# Fitting a nanobody to a DUF4907 protein

An isoleucine on a strand of the target offers a hydrophobic foothold between a lysine and an arginine. It belongs to a DUF4907 domain-containing protein from Adhaeribacter, and the binder set against it is a 117-residue nanobody. All structures and binding effects described here are computed, not measured.

Target sequence: MLKTFKSLLLLTFVFSMITGCEGLEKTDKIRSEVLTEVKGKSLVYEMYLTGLDKYRYVYKLAGPQDTTQLFETSFTDASGNYASMELEQTRKGLKIILDRPIEKQTKTVEGVTFELEGTK

Starting nanobody: QVQLQESGGGLVQPGGSLRLSCAASGSISSLNIVGWYRQAPGKQREPVAISLGEDTLRYAEPVKGRFTISRDNAQNKVYLQMNSLKPEDTAVYYCWLFSMREGAGSWGQGTQVTVSS

A model of the two together, with the target as the first chain:
């Protein structure tokens, strides 16, 4: 009985530490929106506010049977203004331009090349 | 386009208290994030407290236990109760409102809080 209680306590402790250090809480998601359709799948982004002014954007390609995460980017922003996004058709796919200082990322899924870049 | 107007700032001695109010020109609901930021002379504006929906409150570390954010959605008001004030709390305090539906934020004009002997 005492060993079982110690094991449960250790598991709870480890889980709490891992969740507190690495996990995103579902309550951090403040917005989700479909940006466009690509080859029968939806290009979606999810907007998270973590802490007080840290934003995380997650871009996904959601299909009927699967969802592929394309990009994740983070920035701190004390401006409180909505970051605009523009979508640009390219020869090999689609470019997402976010009005924030982020690193450029590229990913190809099923022959479509997605690009994410910032403006600052 | 929600307009925000702060009030309740002023001069107070260290250890004193102030209550800031923010009146919004439009409706506040659970789809709004509301908050308070501050800007001290020569510093960047920094977040102080936010209310995410109606149940989640977050505070900057230097103000935890001393400041309390609250909202009254029926009257379109946001409050910041500031207790145990310190000279380093001296700043212009700004009300902030973000619409999760519209993806848009609004700022107030600011109210000066000065903590000095």
């Amino acid at each position: 009985m005492l060993k079982t209680f110690k094991s449960l306590l250790l598991l709870t402790f480890v889980f709490s530490m891992i969740t507190g250090c690495e996990g995103l809480e579902k309550t951090d998601k403040i917005r989700s929106e479909v940006l466009t359709e690509v080859k029968g799948k939806s290009l979606v982004y999810e907007m998270y506010l973590t802490g007080l002014d840290k934003y995380r954007y997650v871009y996904k390609l959601a299909g009927p049977q699967d969802t592929t995460q394309l990009f994740e980017t983070s920035f701190t922003d004390a401006s409180g203004n909505y970051a605009s996004m523009e979508l640009e058709q390219t020869r090999k796919g689609l470019k997402i331009i976010l009005d924030r200082p982020i690193e450029k990322q590229t990913k190809t899924v099923e022959g479509v090349t997605f690009e994410l870049e910032g403006t600052k | 386009q929600v307009q925000l107007q702060e009030s309740g700032g002023g001069l107070v001695q260290p250890g004193g208290s102030l209550r800031l109010s923010c009146a919004a020109s439009g409706s506040i609901s659970s789809l709004n994030i509301v908050g308070w930021y501050r800007q001290a002379p020569g510093k960047q504006r920094e977040p102080v407290a936010i209310s995410l929906g109606e149940d989640t409150l977050r505070y900057a570390e230097p103000v935890k236990g001393r400041f309390t954010i609250s909202r009254d959605n029926a009257q379109n008001k946001v409050y910041l109760q500031m207790n145990s004030l310190k000279p380093e709390d001296t700043a212009v305090y700004y009300c902030w409102l973000f619409s999760m539906r519209e993806g848009a934020g609004s700022w107030g004009q600011g109210t000066q809080v000065t903590v000095s002997s």

Residues are numbered sequentially along each chain, not by an antibody scheme.

That isoleucine, target Ile30, meets binder Ile33 from CDR1 and Phe98 and Met100 from CDR3. Beside it, the backbones of binder Met100 and Arg101 hydrogen-bond to target Arg31. Binder Pro47 and Ile50 rest against target Leu52, while binder Arg58 forms a salt bridge with target Asp28 and hydrogen bonds to the backbone of Leu49 and Gly51. Binder Tyr37, Trp96 and Trp107 line a target loop from Ala78 to Gly80.

Each variant is made from the best design so far, called the reference, and is compared with it.

## F98K and G103F

In CDR3, Phe98 lies against target Ile30, and Gly103 only grazes target Arg31 and Tyr82. The F98K/G103F variant's predicted affinity sinks below that of the reference, so the starting design stays.

No reliable bound arrangement emerges. Lysine may be costly beside a hydrocarbon side chain, or phenylalanine may crowd a loop that needs glycine's flexibility, but the two effects cannot be separated.

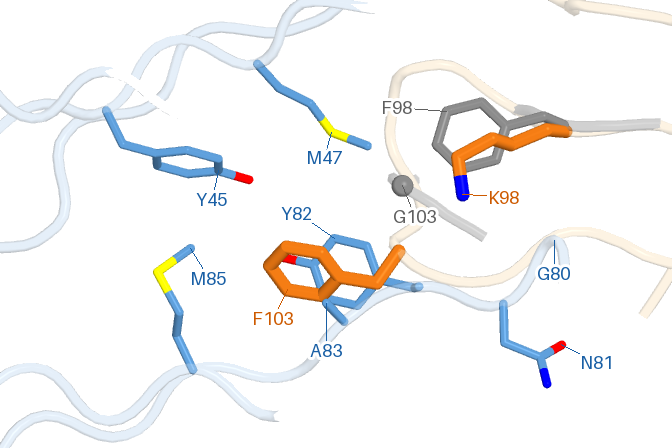
F98K and G103F laid onto the earlier pose near target Met47 and Tyr82, with old side chains gray, new ones orange and target residues blue. These views use one predicted model apiece and draw its polar contacts as dashes; only those that persist from model to model count as bonds in the text.

## M100R and A104E

Binder Met100 touches target Ile30 and bonds through its backbone to Arg31, while binder Ala104 brushes target Tyr82. With M100R and A104E, the modelled grip remains about as it was, and neither is kept.

Arg100 reproduces methionine's contacts, plausibly because its aliphatic stem can also lie along isoleucine. Glu104 finds no lasting partner.

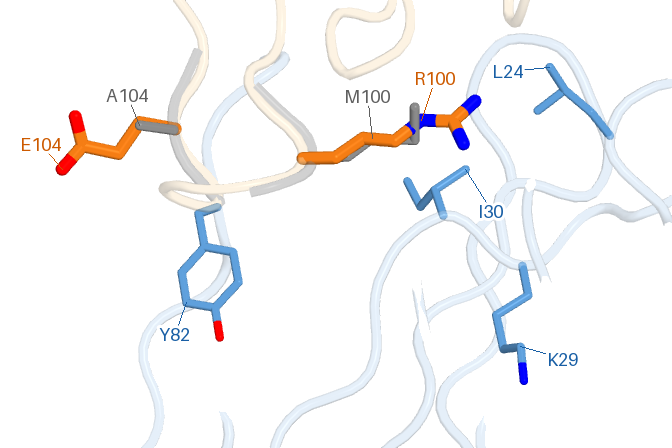
M100R and A104E near target Lys29, Ile30 and Tyr82, with the old binder laid onto the new pose.

## R101L, E102T and G105S

In CDR3, Arg101 makes a backbone hydrogen bond to target Arg31, which Glu102 scarcely reaches, and Gly105 skims target Gly80 and Asn81. Predicted binding by the R101L/E102T/G105S variant surpasses that of the reference, and all three replacements are carried forward.

Leu101 preserves the backbone bond, and Thr102 remains peripheral. Ser105 adds hydrogen bonds to target Asn81 and the Gly80 backbone, while binder Trp107 loses its bond to target Ser79. The new hydroxyl may help, as may the removal of two charged side chains, but no single replacement can be credited.

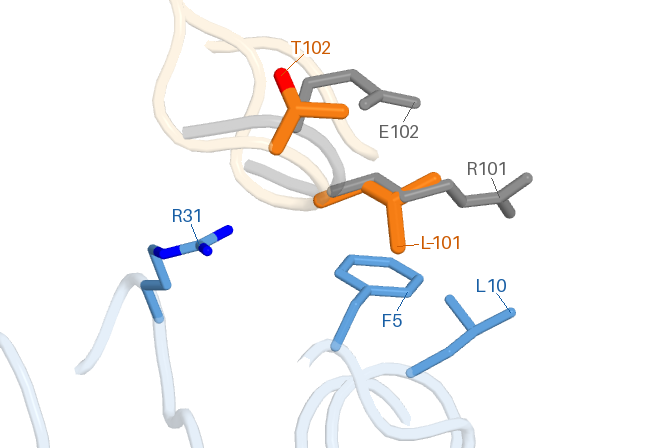
R101L and E102T near target Phe5, Leu10 and Arg31, with the old binder laid onto the new pose.

## I33V

Ile33 of CDR1 sits against target Ile30. If I33V is introduced, the computed verdict is essentially no change, and isoleucine stays.

Valine still reaches Ile30, which suggests that the contact can spare one carbon.

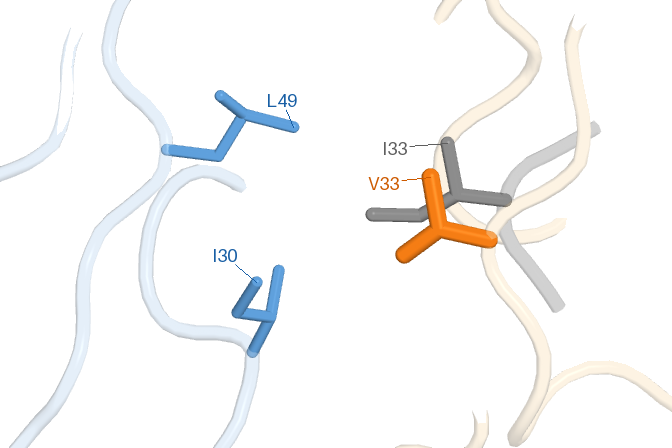
I33V beside target Ile30 and Leu49.

## Y59M and S105R

Tyr59 of CDR2 lightly touches target Leu52, and binder Ser105 hydrogen-bonds to target Gly80 and Asn81. Should the binder carry Y59M and S105R, its affinity is expected to fall steeply. The reference is unchanged.

The variant cannot be placed on the target with confidence. Arginine may suit the Gly80 loop poorly, or Tyr59 may support the shape of CDR2.

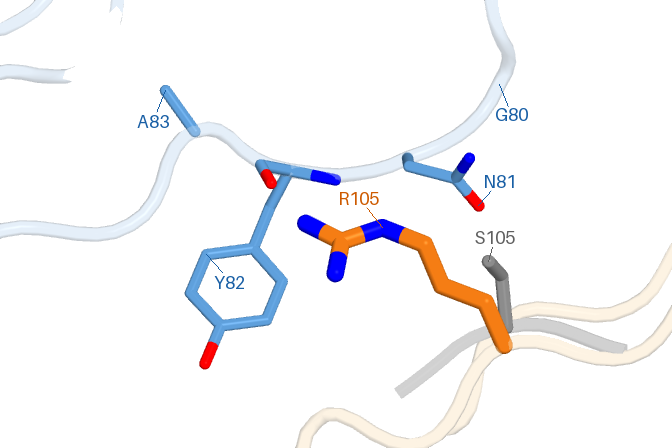
S105R laid onto the earlier pose beside target Gly80, Asn81 and Tyr82.

## I50W, G103V and S105T

Ile50 of CDR2 contacts target Leu52. In CDR3, Gly103 grazes target Arg31 and Tyr82, and Ser105 bonds to target Gly80 and Asn81. The I50W/G103V/S105T variant's predicted affinity drops far below that of the reference, and it is discarded.

There is no dependable complex to inspect. Tryptophan may be too bulky against Leu52, while the β-branched valine and threonine could restrict the CDR3 backbone.

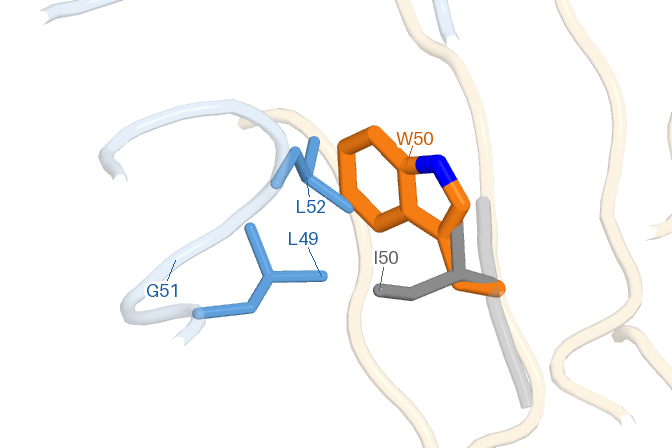
I50W laid onto the earlier pose near target Leu49, Gly51 and Leu52.

## W96E

Trp96, at the base of CDR3, rests on target Gly80 and hydrogen-bonds to its backbone. The binder is altered by W96E alone, and its modelled grip is greatly loosened. Tryptophan stays.

No trustworthy pose results, but here the loss belongs to one replacement. Glycine leaves its backbone accessible to a flat ring, and tryptophan's NH can donate a hydrogen bond to a carbonyl. Glutamate offers neither ring nor donor, which probably contributes to the loss.

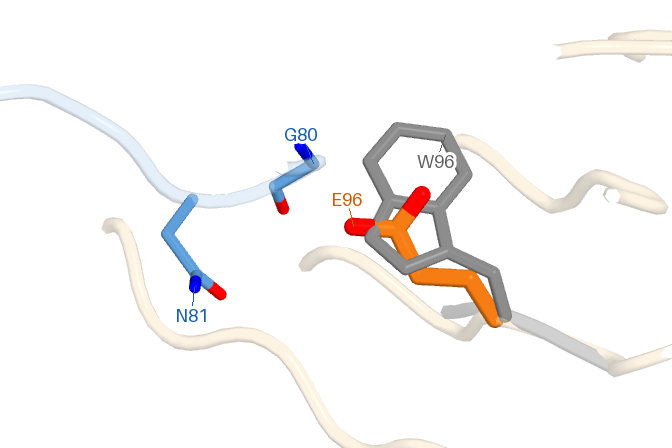
W96E laid onto the earlier pose beside target Gly80 and Asn81.

## S105G

This replacement restores the binder's original glycine, removing the serine that bonds to target Gly80 and Asn81. Computed binding by the S105G variant resembles that of the reference, which keeps Ser105.

Gly105 makes no persistent contact, but binder Tyr37 now meets target Gly80, and binder Phe98 meets target Tyr82. Either this packing compensates or serine's hydrogen bonds are worth little, as can happen when a bond merely replaces one to water.

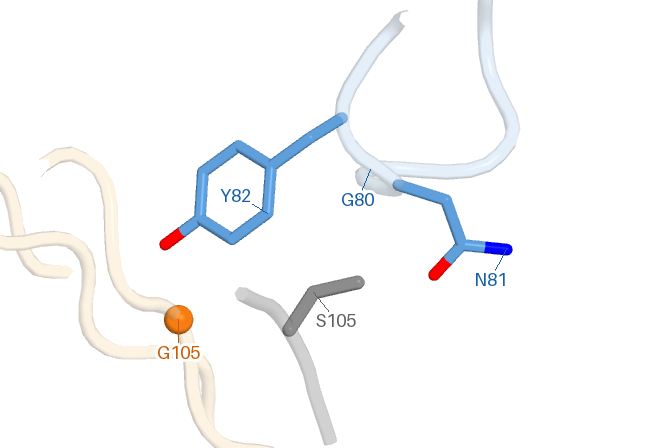
S105G beside target Gly80, Asn81 and Tyr82.

## L31R and Y59M

Leu31 of CDR1 has no stable target contact, and binder Tyr59 only brushes target Leu52. If L31R and Y59M are introduced, the predicted verdict is severe impairment, so both are dropped.

The placement is uncertain, and the old contacts do not explain the loss. Y59M has now appeared in two heavy losses, which suggests a structural role for tyrosine without isolating it.

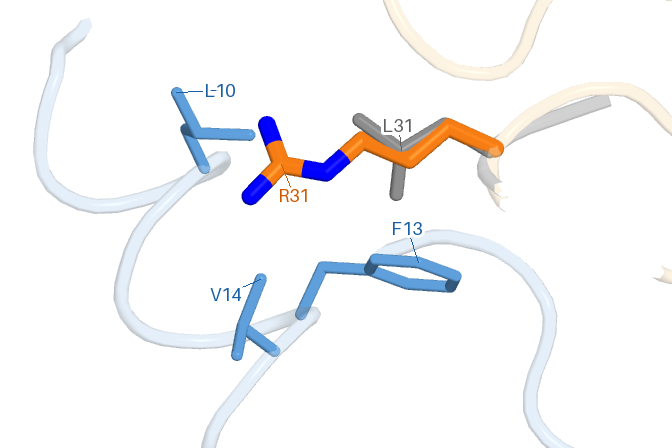
L31R laid onto the earlier pose near target Leu10, Phe13 and Val14.

## G53S and A104E

Neither Gly53 of CDR2 nor Ala104 of CDR3 consistently touches the target in the reference. Should the binder carry G53S and A104E, its affinity is predicted to rise. This variant becomes the reference.

Neither new side chain engages the target. Elsewhere, binder Tyr37 gains contact with target Gly80, and binder Pro47 leaves target Asp53. The contacts give no clear explanation, although an indirect effect on loop shape is possible.

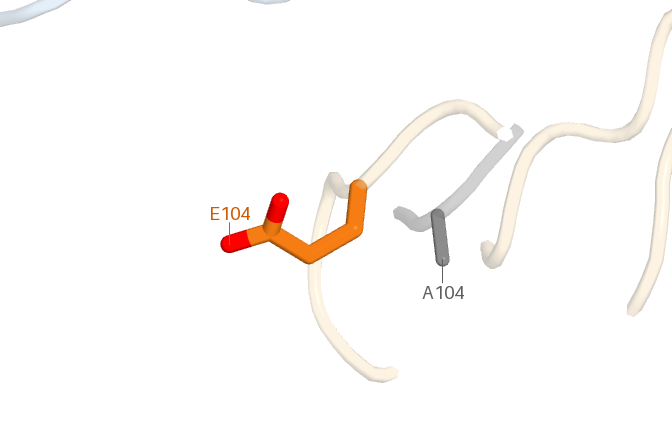
A104E, with no target residue close enough to be drawn.

## I33M, I50Y and L101W

Binder Ile33 and Ile50 lie against target Ile30 and Leu52, respectively. Binder Leu101 touches target Lys6 and bonds through its backbone to Arg31. The I33M/I50Y/L101W variant's computed affinity sinks far below that of the reference, and it is set aside.

No convincing bound structure emerges. A second large loss with an aromatic residue at position 50 suggests crowding near Leu52, though either accompanying replacement could be responsible.

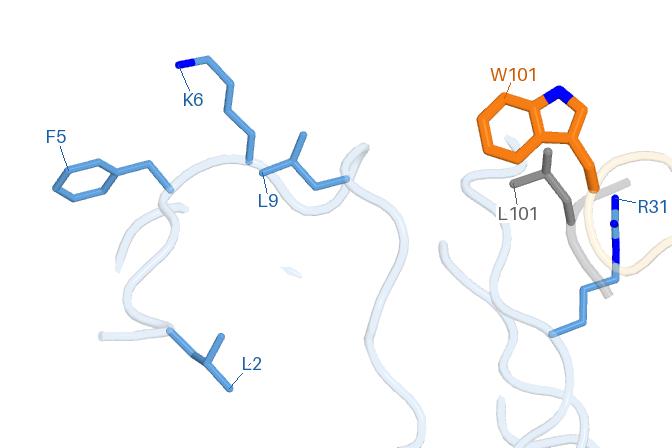
L101W near target Phe5, Lys6, Leu9 and Arg31.

## M100L, L101M and T102S

Binder Met100 and Leu101 touch target Ile30 and Lys6, respectively, and both backbones bond to target Arg31, which binder Thr102 hardly reaches. With M100L, L101M and T102S, the predicted grip is much weakened, and the reference stands.

The Ile30 contact and the backbone bonds survive, while Met101 loses Lys6. That small difference does not account for so large a fall.

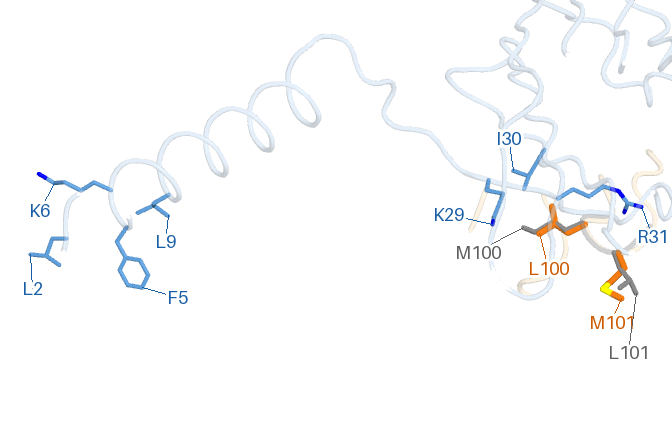
M100L and L101M near target Lys6, Ile30 and Arg31.

## M100R

Binder Met100, still against target Ile30 and bonded to Arg31, is now replaced alone. Modelled binding by the M100R variant exceeds that of the reference, and arginine is carried forward.

Arg100 keeps both interactions and adds hydrogen bonds to the backbone of target Lys29 and Ile30. Its stem apparently does methionine's job while its guanidinium group supplies donors. These bonds are absent from the earlier M100R/A104E variant, so the intervening replacements may help to position the side chain.

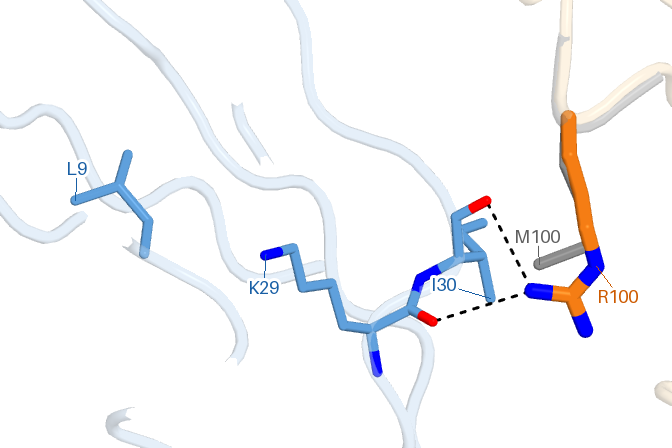
M100R beside target Leu9, Lys29 and Ile30.

## S29T and L101R

Ser29 of CDR1 has no regular target partner, and binder Leu101 now contacts only target Arg31, through its own backbone. If S29T and L101R are introduced, the expected verdict is little change, and neither is kept.

Thr29 remains unengaged, and Arg101 preserves the backbone bond, which probably explains the tolerance.

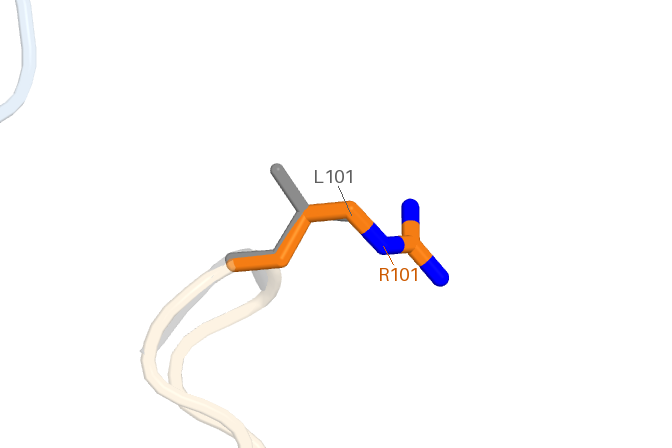
L101R, with no target residue near enough to be shown.

## S105Y

In the reference, binder Ser105 hydrogen-bonds to the backbone of target Gly80. Should the binder carry S105Y, its predicted affinity holds roughly steady, so serine stays.

Tyr105 lies against target Asn81 and Tyr82. Binder Trp96 and Phe98 also gain contact with Tyr82, but Phe98 leaves target Ile30. The gains and losses may cancel, and size alone is evidently no barrier at position 105.

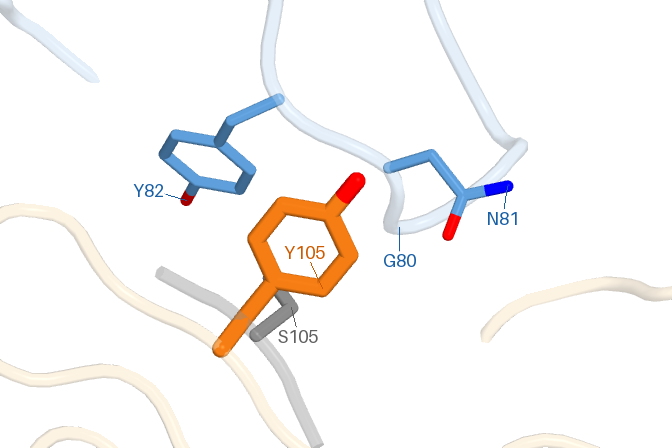
S105Y beside target Gly80, Asn81 and Tyr82.

## L101D and T102Q

The backbones of binder Leu101 and Thr102 both bond to target Arg31 in the reference. The L101D/T102Q variant's computed affinity stays about level, and the reference is retained.

Asp101 keeps its bond, Gln102 only grazes Arg31, and binder Phe98 gains contact with target Met47. Aspartate forms no salt bridge with Arg31, which may be why its charge brings no clear benefit.

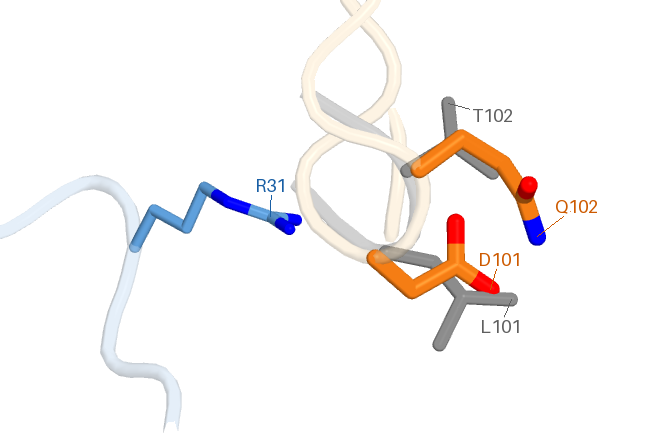
L101D and T102Q beside target Arg31.

## The resulting design and the target's preferences

The best design is the reference established by M100R, which carries G53S, M100R, R101L, E102T, A104E and G105S. Its predicted binding is far better than that of the starting nanobody, and its interface is modelled with moderate confidence.

Final nanobody: QVQLQESGGGLVQPGGSLRLSCAASGSISSLNIVGWYRQAPGKQREPVAISLSEDTLRYAEPVKGRFTISRDNAQNKVYLQMNSLKPEDTAVYYCWLFSRLTGESSWGQGTQVTVSS

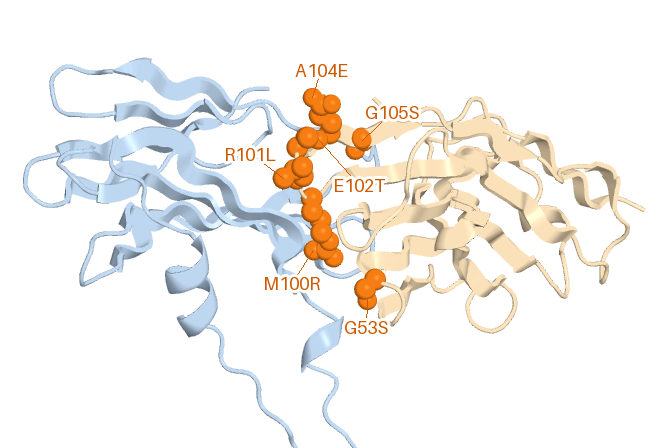
The final complex, with the target pale blue, the binder pale orange and side chains that differ from the start as orange spheres.

Around target Ile30, the predictions favor hydrophobic packing bordered by hydrogen bonds: isoleucine or valine at binder position 33, the retained Phe98, and arginine at 100 where it can reach the target backbone. Binder positions 101 and 102 hold target Arg31 through their main chain, and leucine, arginine and aspartate all appear acceptable at 101.

At the target's Gly80 loop, they favor keeping the ring and donor of binder Trp96. Binder Tyr37, Arg45 and Trp107 also contact this loop, though their importance is untested, and position 105 accepts serine, glycine or tyrosine. Near target Leu52, the model retains compact, nonpolar Pro47 and Ile50 on the binder, with Arg58 bonding to the neighboring target backbone. Binder Ser53 and Glu104 are favored as a pair, despite making no steady contact.

The clearest thing to avoid is glutamate at binder position 96. With less certainty, because they occur only alongside other replacements, the predictions also disfavor aromatic residues at 50, methionine at 59, lysine at 98, larger residues in place of Gly103, and the combination M100L/L101M/T102S.